Substitutions in a minibinder against a GXWXG domain-containing protein

The target is a GXWXG domain-containing protein from leotiomyceta.

Target sequence: MSSASEKYLALTQTKGKISPQTASDLFDQLPPIKPSQLLGSWIGGFVNTGHPTGPTLEEIQWVGKEFYSVDDVDPVIVSQDGQRASWGQWGRATLREMVYRGVLSTVMIYDDRPVFDHFRYVDENLVAGIMEGKAVEGGDFHFYLRR

Starting minibinder, 65 residues: MSKRRRELIERIADLLSEIANNIPTNEEEYEEAVDFAARRYKPLNEEELEERIEYLKELRREIRR

Predicted structure:
């Protein structure tokens, strides 16, 4: 595991508030990830930067994403009565590759919203994410996916 | 579901839609939002639903800042 990967893993385990700058500096050090590496089921979490999306995801009980194929992603899987269920109000998504913050990596593009989730590789079981775009209020939202 | 409980759930669904920045554009989307809220808050009684509504109003205000 690289130094950047170790630091990012530690970030995901931090209980206190983390500045957005600290999160983005670590994200910037992570290598790219290919779309095929995201396929399957992932458990979600987020970095506590105080972004309002955090409380929103907690309120709906977000638990992760399902990547069925490059052209079919369900980005908001919630827990209802102890079972994984689709929360469809933000719709489905598609994977592409895009240059973001100087690195060509996988982006998940919401099909019907100007919102982009940019991914970087941490290790085989952990992926770093930034959600950004015109519909994302309050700045960039830092999250992660684990399995 | 009683009429009062339905009204409280609809209010919650409206707040969640505003918070998510995804307002229903037809009756089908609206009923889906209401159905989600009904299941999500099923354990709460009416008084608890009223308290949750006040929390969601605060969350909406913070997001809209």
């Amino acid at each position: 595991m690289s130094s950047a990967s170790e630091k990012y893993l530690a970030l995901t385990q931090t209980k206190g508030k983390i500045s957005p700058q600290t999160a983005s500096d670590l994200f910037d050090q992570l290598p790219p990830i290919k779309p095929s590496q995201l396929l399957g089921s992932w458990i979600g979490g987020f970095v506590n930067t105080g972004h309002p999306t955090g409380p929103t995801l907690e309120e709906i009980q977000w638990v992760g994403k399902e990547f069925y194929s490059v052209d079919d992603v369900d980005p908001v899987i919630v827990s209802q009565d102890g079972q994984r269920a689709s929360w469809g109000q933000w719709g489905r998504a598609t994977l592409r590759e895009m240059v973001y913050r100087g690195v060509l990596s996988t982006v998940m593009i919401y099909d019907d919203r100007p919102v982009f989730d940019h991914f970087r590789y941490v290790d085989e079981n952990l992926v770093a994410g930034i959600m950004e775009g015109k519909a994302v209020e309050g700045g960039d939202f830092h999250f992660y996916l684990r399995r | 579901m009683s009429k009062r409980r339905r009204e409280l759930i609809e209010r919650i669904a409206d707040l969640l839609s505003e918070i998510a920045n995804n307002i229903p554009t037809n009756e089908e989307e609206y009923e889906e939002a209401v159905d989600f809220a009904a299941r999500r808050y099923k354990p709460l009684n009416e008084e608890e639903l009223e308290e949750r509504i006040e929390y969601l109003k605060e969350l909406r205000r913070e997001i809209r800042r």

All structures and effects on binding are computed rather than measured, and they may be mistaken.

Trial 1 makes the substitution F36L in helix 2 of the binder, where the phenylalanine lies against target residues I60, Q80 and W87. The change is predicted to impair binding severely relative to the starting design, which remains the incumbent. The variant has no reliable placement on the target, so its contacts are unknown. Leucine is still hydrophobic, which suggests that the size and shape of the ring matter here.

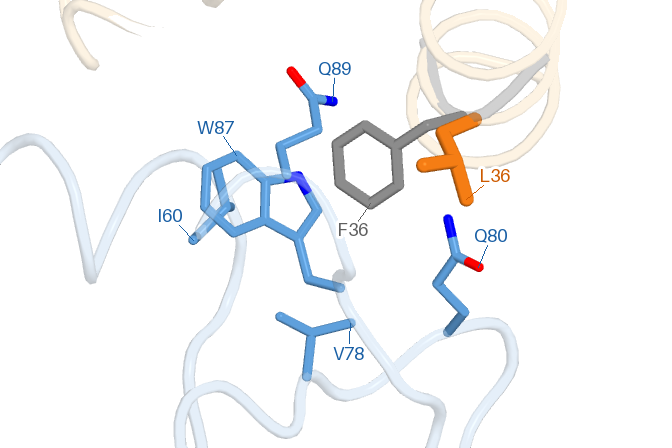
F36L overlaid on the incumbent's pose, with the old side chain in gray, the new one in orange, and target I60, Q80 and W87 in blue. Throughout, dashed lines are the polar contacts of just the one model drawn; the discussion ignores those that don't recur across predictions.

Trial 2 combines R39H in helix 2 with L56K in helix 3. Binder R39 rests on target Q80 and hydrogen-bonds to it, while binder L56 lies against target E59. Together the substitutions are predicted to impair binding greatly, and neither is kept. The bound arrangement is uncertain. Histidine may be too short to reach Q80, and any attraction between lysine and E59 seems insufficient to offset what is lost.

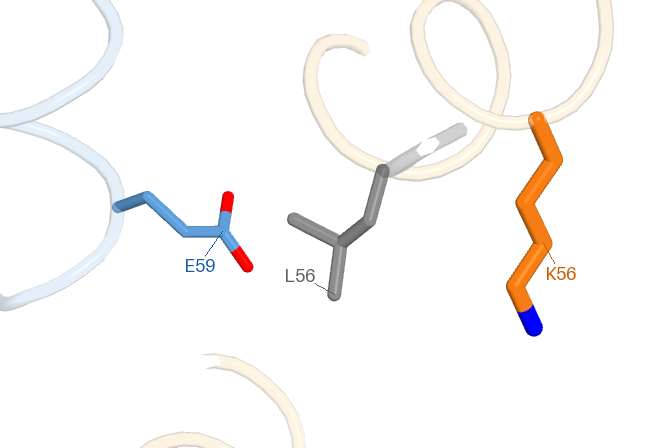
L56K beside target E59, overlaid on the incumbent's pose.

Trial 3 introduces N21I, R52I and I63V. Binder N21, in the loop after helix 1, only grazes target R113 and A135. In helix 3, binder R52 forms a salt bridge with target E59, and binder I63 sits against target P52. This set is predicted to impair binding and is dropped. No dependable pose emerges. Isoleucine cannot form the salt bridge, which is a plausible cost, although the three effects cannot be separated.

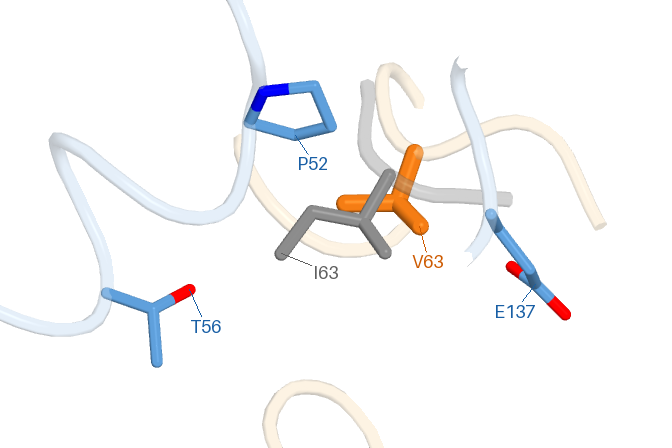
I63V near target P52, T56 and E137, overlaid on the incumbent's pose.

In trial 4, F36M, L56K and I63R replace three hydrophobic binder residues. F36 contacts target I60, Q80 and W87, whereas L56 and I63 meet target E59 and P52, respectively. The combination is predicted to impair binding sharply, so the incumbent stands. The variant cannot be placed with confidence. Trading a rigid ring and two aliphatic side chains for flexible or charged ones probably weakens packing along both helices.

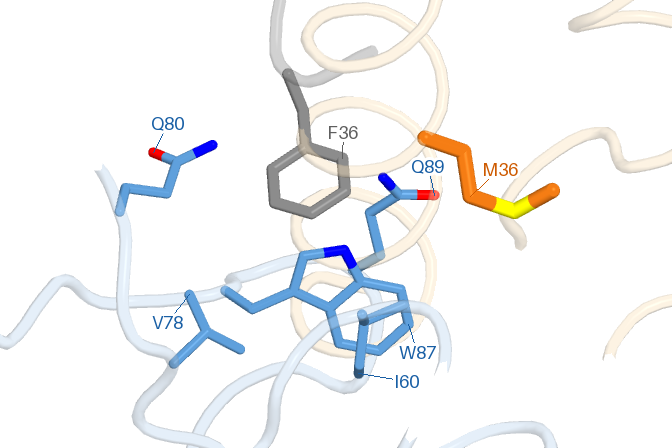
F36M among target I60, Q80 and W87, overlaid on the incumbent's pose.

Trial 5 tests A33N, at a helix 2 alanine that makes only marginal contact with target Q89. Predicted binding is essentially unchanged, and the substitution is not carried forward. The asparagine does lie against Q89 and hydrogen-bond to it. That bond may simply repay the cost of taking two polar groups out of water.

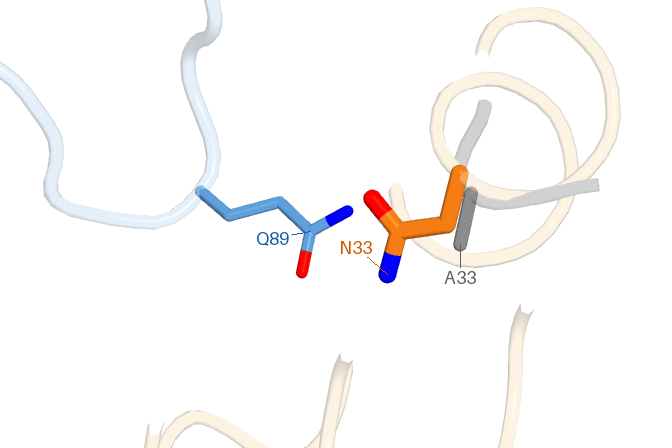
A33N next to target Q89.

Trial 6 pairs R40Y with K42N. Binder R40, in helix 2, donates a hydrogen bond to the backbone of target E59 and leans on target Q61, while binder K42, in the following loop, has no consistent partner. The pair is predicted to impair binding strongly and is discarded. Although no trustworthy pose is available, R40Y is the likelier cause, since a rigid aromatic ring is unlikely to reproduce the way arginine reaches the target backbone.

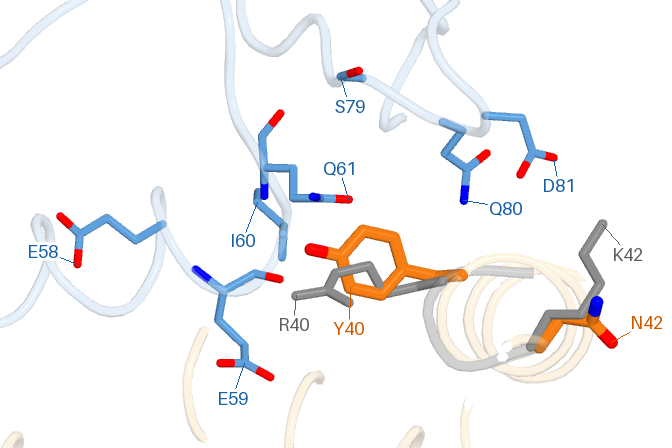
R40Y and K42N near target E59, Q61 and Q80, overlaid on the incumbent's pose.

Trial 7 replaces adjacent binder arginines through R39Q and R40P. The first engages target Q80, and the second engages target Q61 and the E59 backbone. Binding is predicted to be heavily impaired, and both arginines stay. The new contacts cannot be established. Proline cannot donate the hydrogen bond to E59, and it may also distort the end of helix 2.

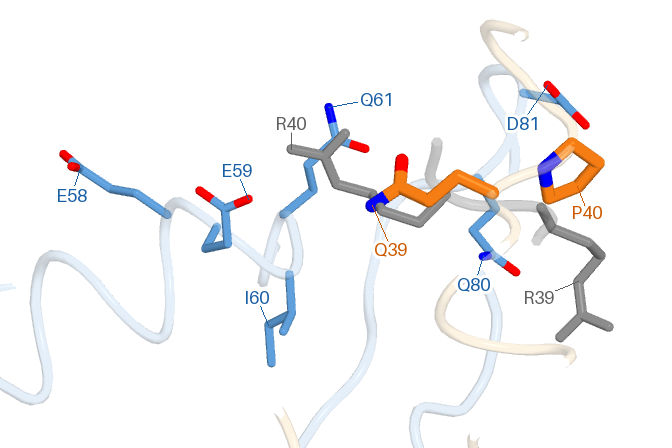
R39Q and R40P near target E59, Q61 and Q80, overlaid on the incumbent's pose.

Trial 8 brings together S17Y, K42H and L56Y. Binder S17, in helix 1, brushes target Q89, binder K42 makes no lasting contact, and binder L56 rests on target E59. These substitutions are predicted to impair binding by a wide margin and are set aside. With the pose unresolved, one possibility is that a bulky tyrosine crowds the interface at position 17 or 56.

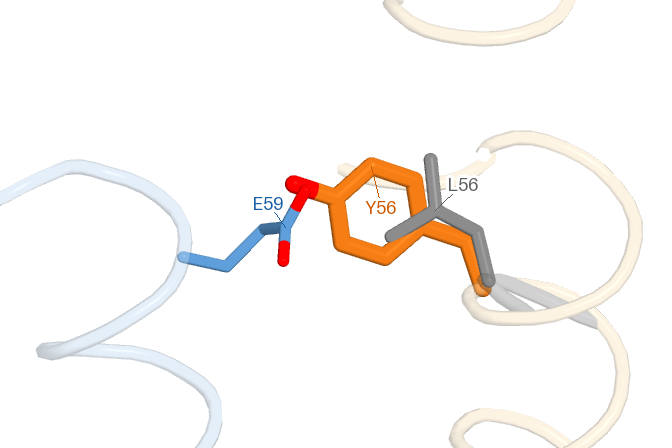
L56Y beside target E59, overlaid on the incumbent's pose.

Trial 9 makes N21Y, L56E and L59D. Binder N21 lightly touches target R113 and A135, and the helix 3 leucines L56 and L59 lie against target E59 and P55, respectively. The set is predicted to impair binding severely, leaving the incumbent in place. The variant finds no well-defined position. Two new carboxylates near target E59 would probably repel it, besides removing nonpolar surface from helix 3.

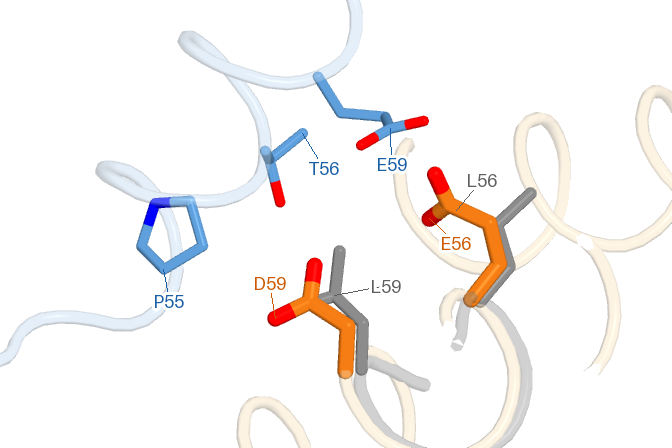
L56E and L59D facing target P55, T56 and E59, overlaid on the incumbent's pose.

Trial 10 tests A20F at the end of helix 1. The alanine contacts target W87 and W90, and its backbone hydrogen-bonds to W90. This substitution is predicted to improve binding greatly, and the variant becomes the incumbent. F20 keeps those interactions and also reaches target T56 and I60. Elsewhere, binder Y41 gains packing against target E59, as does binder L59 against target T56. The ring appears to fill a largely hydrophobic space between the target's helix and its tryptophan-bearing loop that a methyl group cannot span.

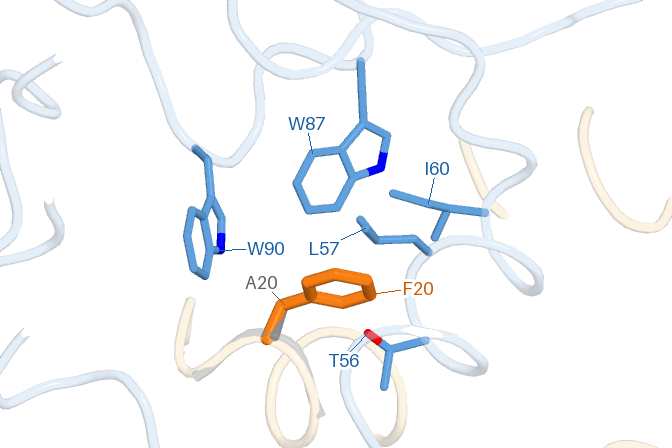
A20F among target T56, L57, I60, W87 and W90.

Trial 11 applies R40P and L59R to the new incumbent. Binder R40 contacts target Q61 and the E59 backbone, and binder L59 now covers target P55 and T56. The two changes are predicted to impair binding sharply and are not retained. No reliable complex is obtained. Proline again removes a hydrogen-bond donor and may strain the helix, while the new arginine puts a charge where leucine supplied nonpolar packing.

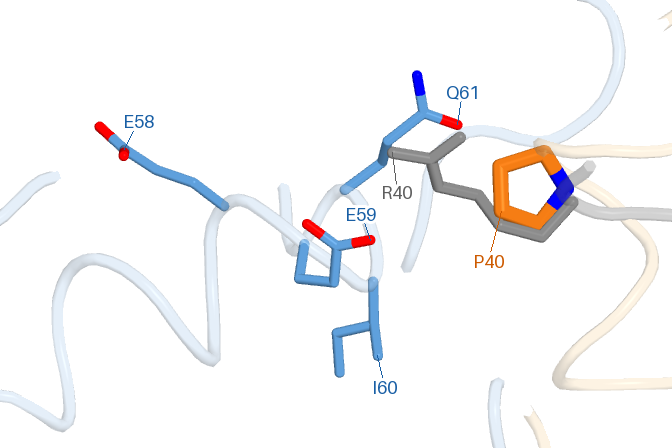
R40P near target E58, E59, I60 and Q61, overlaid on the incumbent's pose.

Trial 12 combines F20I, R39G and R40M. Binder F20 sits among target T56, I60, W87 and W90, and the two arginines engage target Q80, E59 and Q61. Binding is predicted to be greatly impaired, so the incumbent is unchanged. The pose is too uncertain to assign contacts. Isoleucine may fill the ring's space poorly, and neither glycine nor methionine can replace the side-chain hydrogen bonds of arginine.

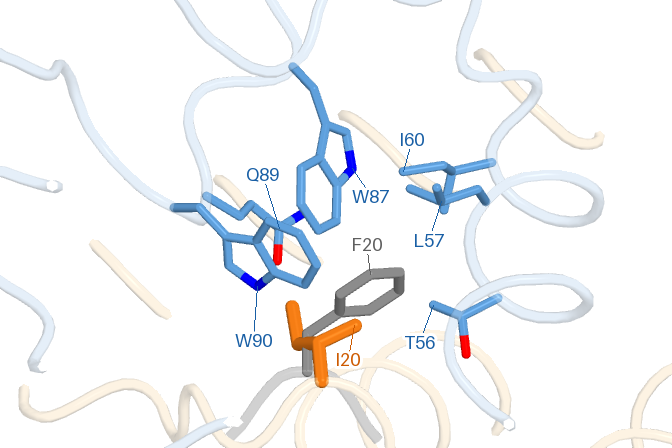
F20I among target T56, I60, W87 and W90.

Trial 13 introduces F20V, F36Y and R52V. Both binder phenylalanines contact target I60 and W87, with F20 also reaching T56 and W90, and binder R52 pairs with target E59. This combination is predicted to impair binding strongly and is rejected. Its placement is doubtful, and each change could contribute: valine is much smaller than the ring, tyrosine adds a hydroxyl near nonpolar surface, and the salt bridge is removed.

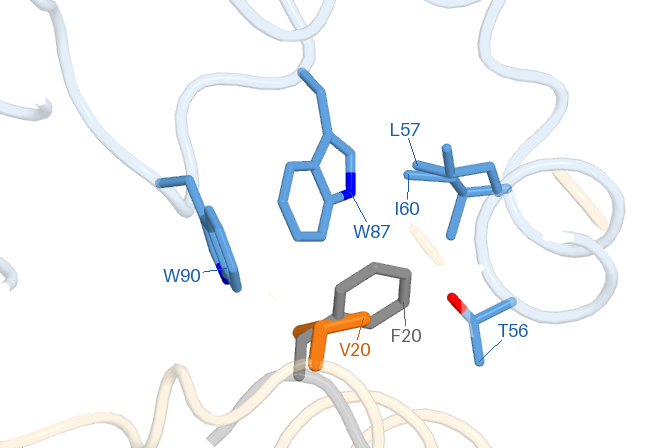
F20V among target T56, I60, W87 and W90, overlaid on the incumbent's pose.

Trial 14 makes E32R in helix 2 and R64H at the end of helix 3. The original residues only skim target Q89 and E137, respectively. The pair is predicted to improve binding, and both substitutions join A20F in the incumbent. Binder H64 hydrogen-bonds to E137, whereas binder R32 has just glancing contact with target G88 and Q89. The new bond may account for the gain, but the charge reversal at position 32 could also help, and neither is tested alone.

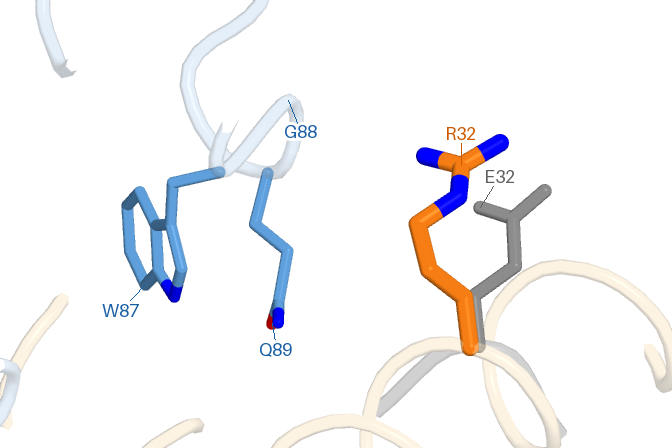
E32R near target W87, G88 and Q89.

Trial 15 isolates R40M, replacing the arginine that contacts target Q61 and hydrogen-bonds to the backbone of target E59. On its own, it is predicted to impair binding severely, and R40 is retained. Methionine lies against target I60 and Q61 but makes no hydrogen bond, and binder N22 loses its packing against target W90. A long nonpolar side chain therefore seems unable to stand in for arginine's polar tip, a reading consistent with the tyrosine and proline variants.

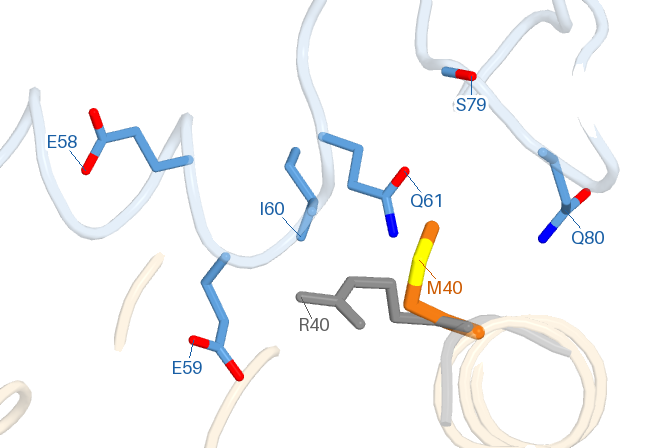
R40M beside target E59, I60 and Q61.

Trial 16 introduces N21D, N22A and I63V. In the incumbent, the backbone of binder N21 hydrogen-bonds to target R113. Its loop neighbor N22 hydrogen-bonds to both the backbone and side chain of target Q89 and touches target W90, while binder I63 lies on target P52 and T56. The set is predicted to improve binding, and all three substitutions are carried forward. D21 keeps the backbone bond, A22 simply rests against Q89, and V63 only grazes target P52, T56 and E137. These contacts do not explain the gain, although aspartate may benefit from the positive charge of R113. Because I63V also appears in trial 3, with the opposite overall result, its own effect remains unclear.

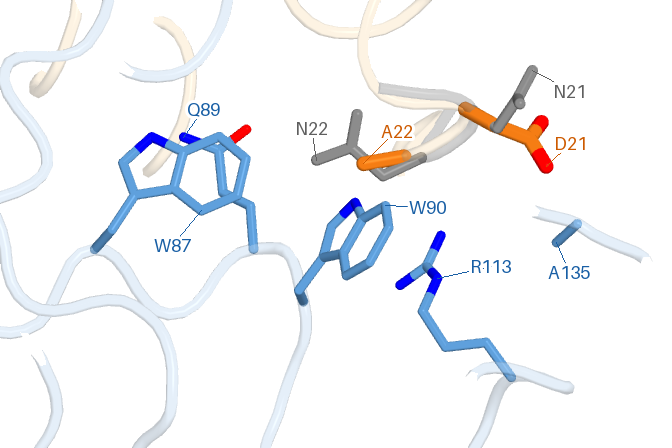
N21D and N22A near target Q89, W90 and R113.

Trial 17 pairs A22S with E62L. Binder A22 rests on target Q89, and binder E62, in helix 3, has only slight contact with target P52. The substitutions are predicted to leave binding about the same, and the incumbent is kept. Serine adds a hydrogen bond to Q89 while preserving the packing, and leucine remains at the fringe of P52. As in trial 5, an extra bond to Q89 seems to offer little.

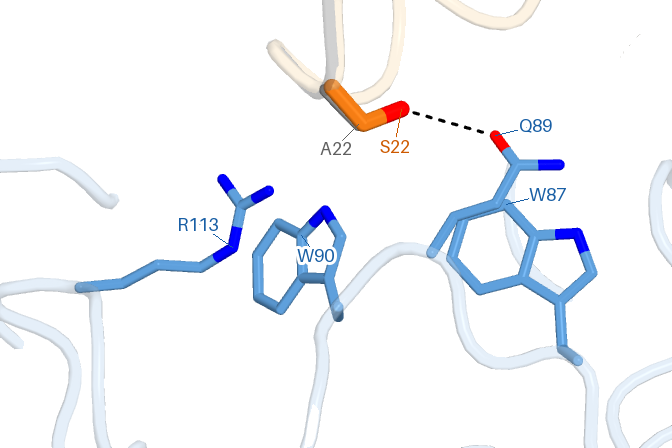
A22S near target W87, Q89, W90 and R113.

Trial 18 tests Y41R in helix 2, where the tyrosine both hydrogen-bonds to target E59 and lies against it. The substitution is predicted to impair binding greatly and is not adopted. The variant yields no dependable pose. Although arginine could in principle pair with glutamate, the site may depend on the ring's shape and the position of its hydroxyl more than on charge.

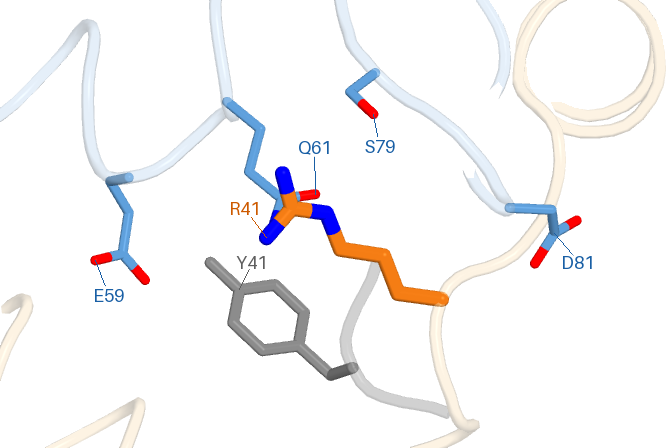
Y41R near target E59 and Q61, overlaid on the incumbent's pose.

The best design overall is the variant from trial 16. It carries A20F, N21D, N22A, E32R, I63V and R64H, which together are predicted to improve binding greatly over the start, and its interface is modelled with confidence.

Final sequence: MSKRRRELIERIADLLSEIFDAIPTNEEEYERAVDFAARRYKPLNEEELEERIEYLKELRREVHR

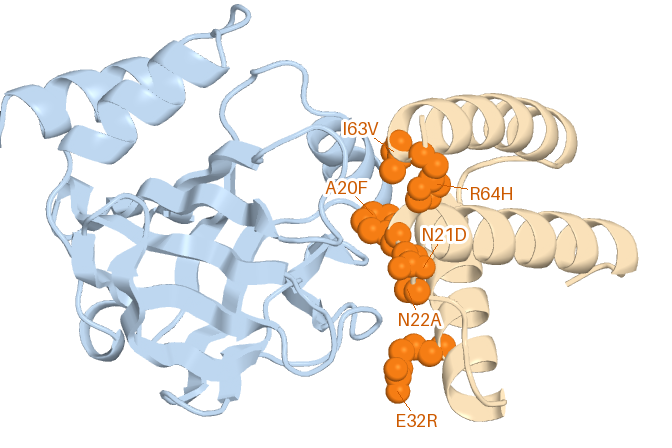
The whole final complex, with the target in pale blue, the binder in pale orange, and side chains that differ from the start as orange spheres.

The predictions favor a binder that covers target I60 and W87 with phenylalanines at positions 20 and 36. F20 also spans target T56 and W90, and binder I19 and L59 extend the nonpolar contact over target T56 and P55. A second focus is target E59, where binder R40 hydrogen-bonds to the backbone, Y41 supplies a ring and a hydrogen bond, R52 forms a salt bridge and L56 adds packing. Single substitutions support F20, F36, R40 and Y41 directly. The case for binder R52, L56 and L59, and for R39 against target Q80, rests on modelled contacts and combined changes.

At the edges, the predictions favor binder R32 with H64, and D21 with A22 and V63, but only as groups, and they show no clear benefit from extra hydrogen bonds to target Q89. They argue against smaller side chains in place of either phenylalanine and against the replacements tried for R40 and Y41. More tentatively, they also disfavor proline in helix 2 and charged residues in place of binder L56 and L59.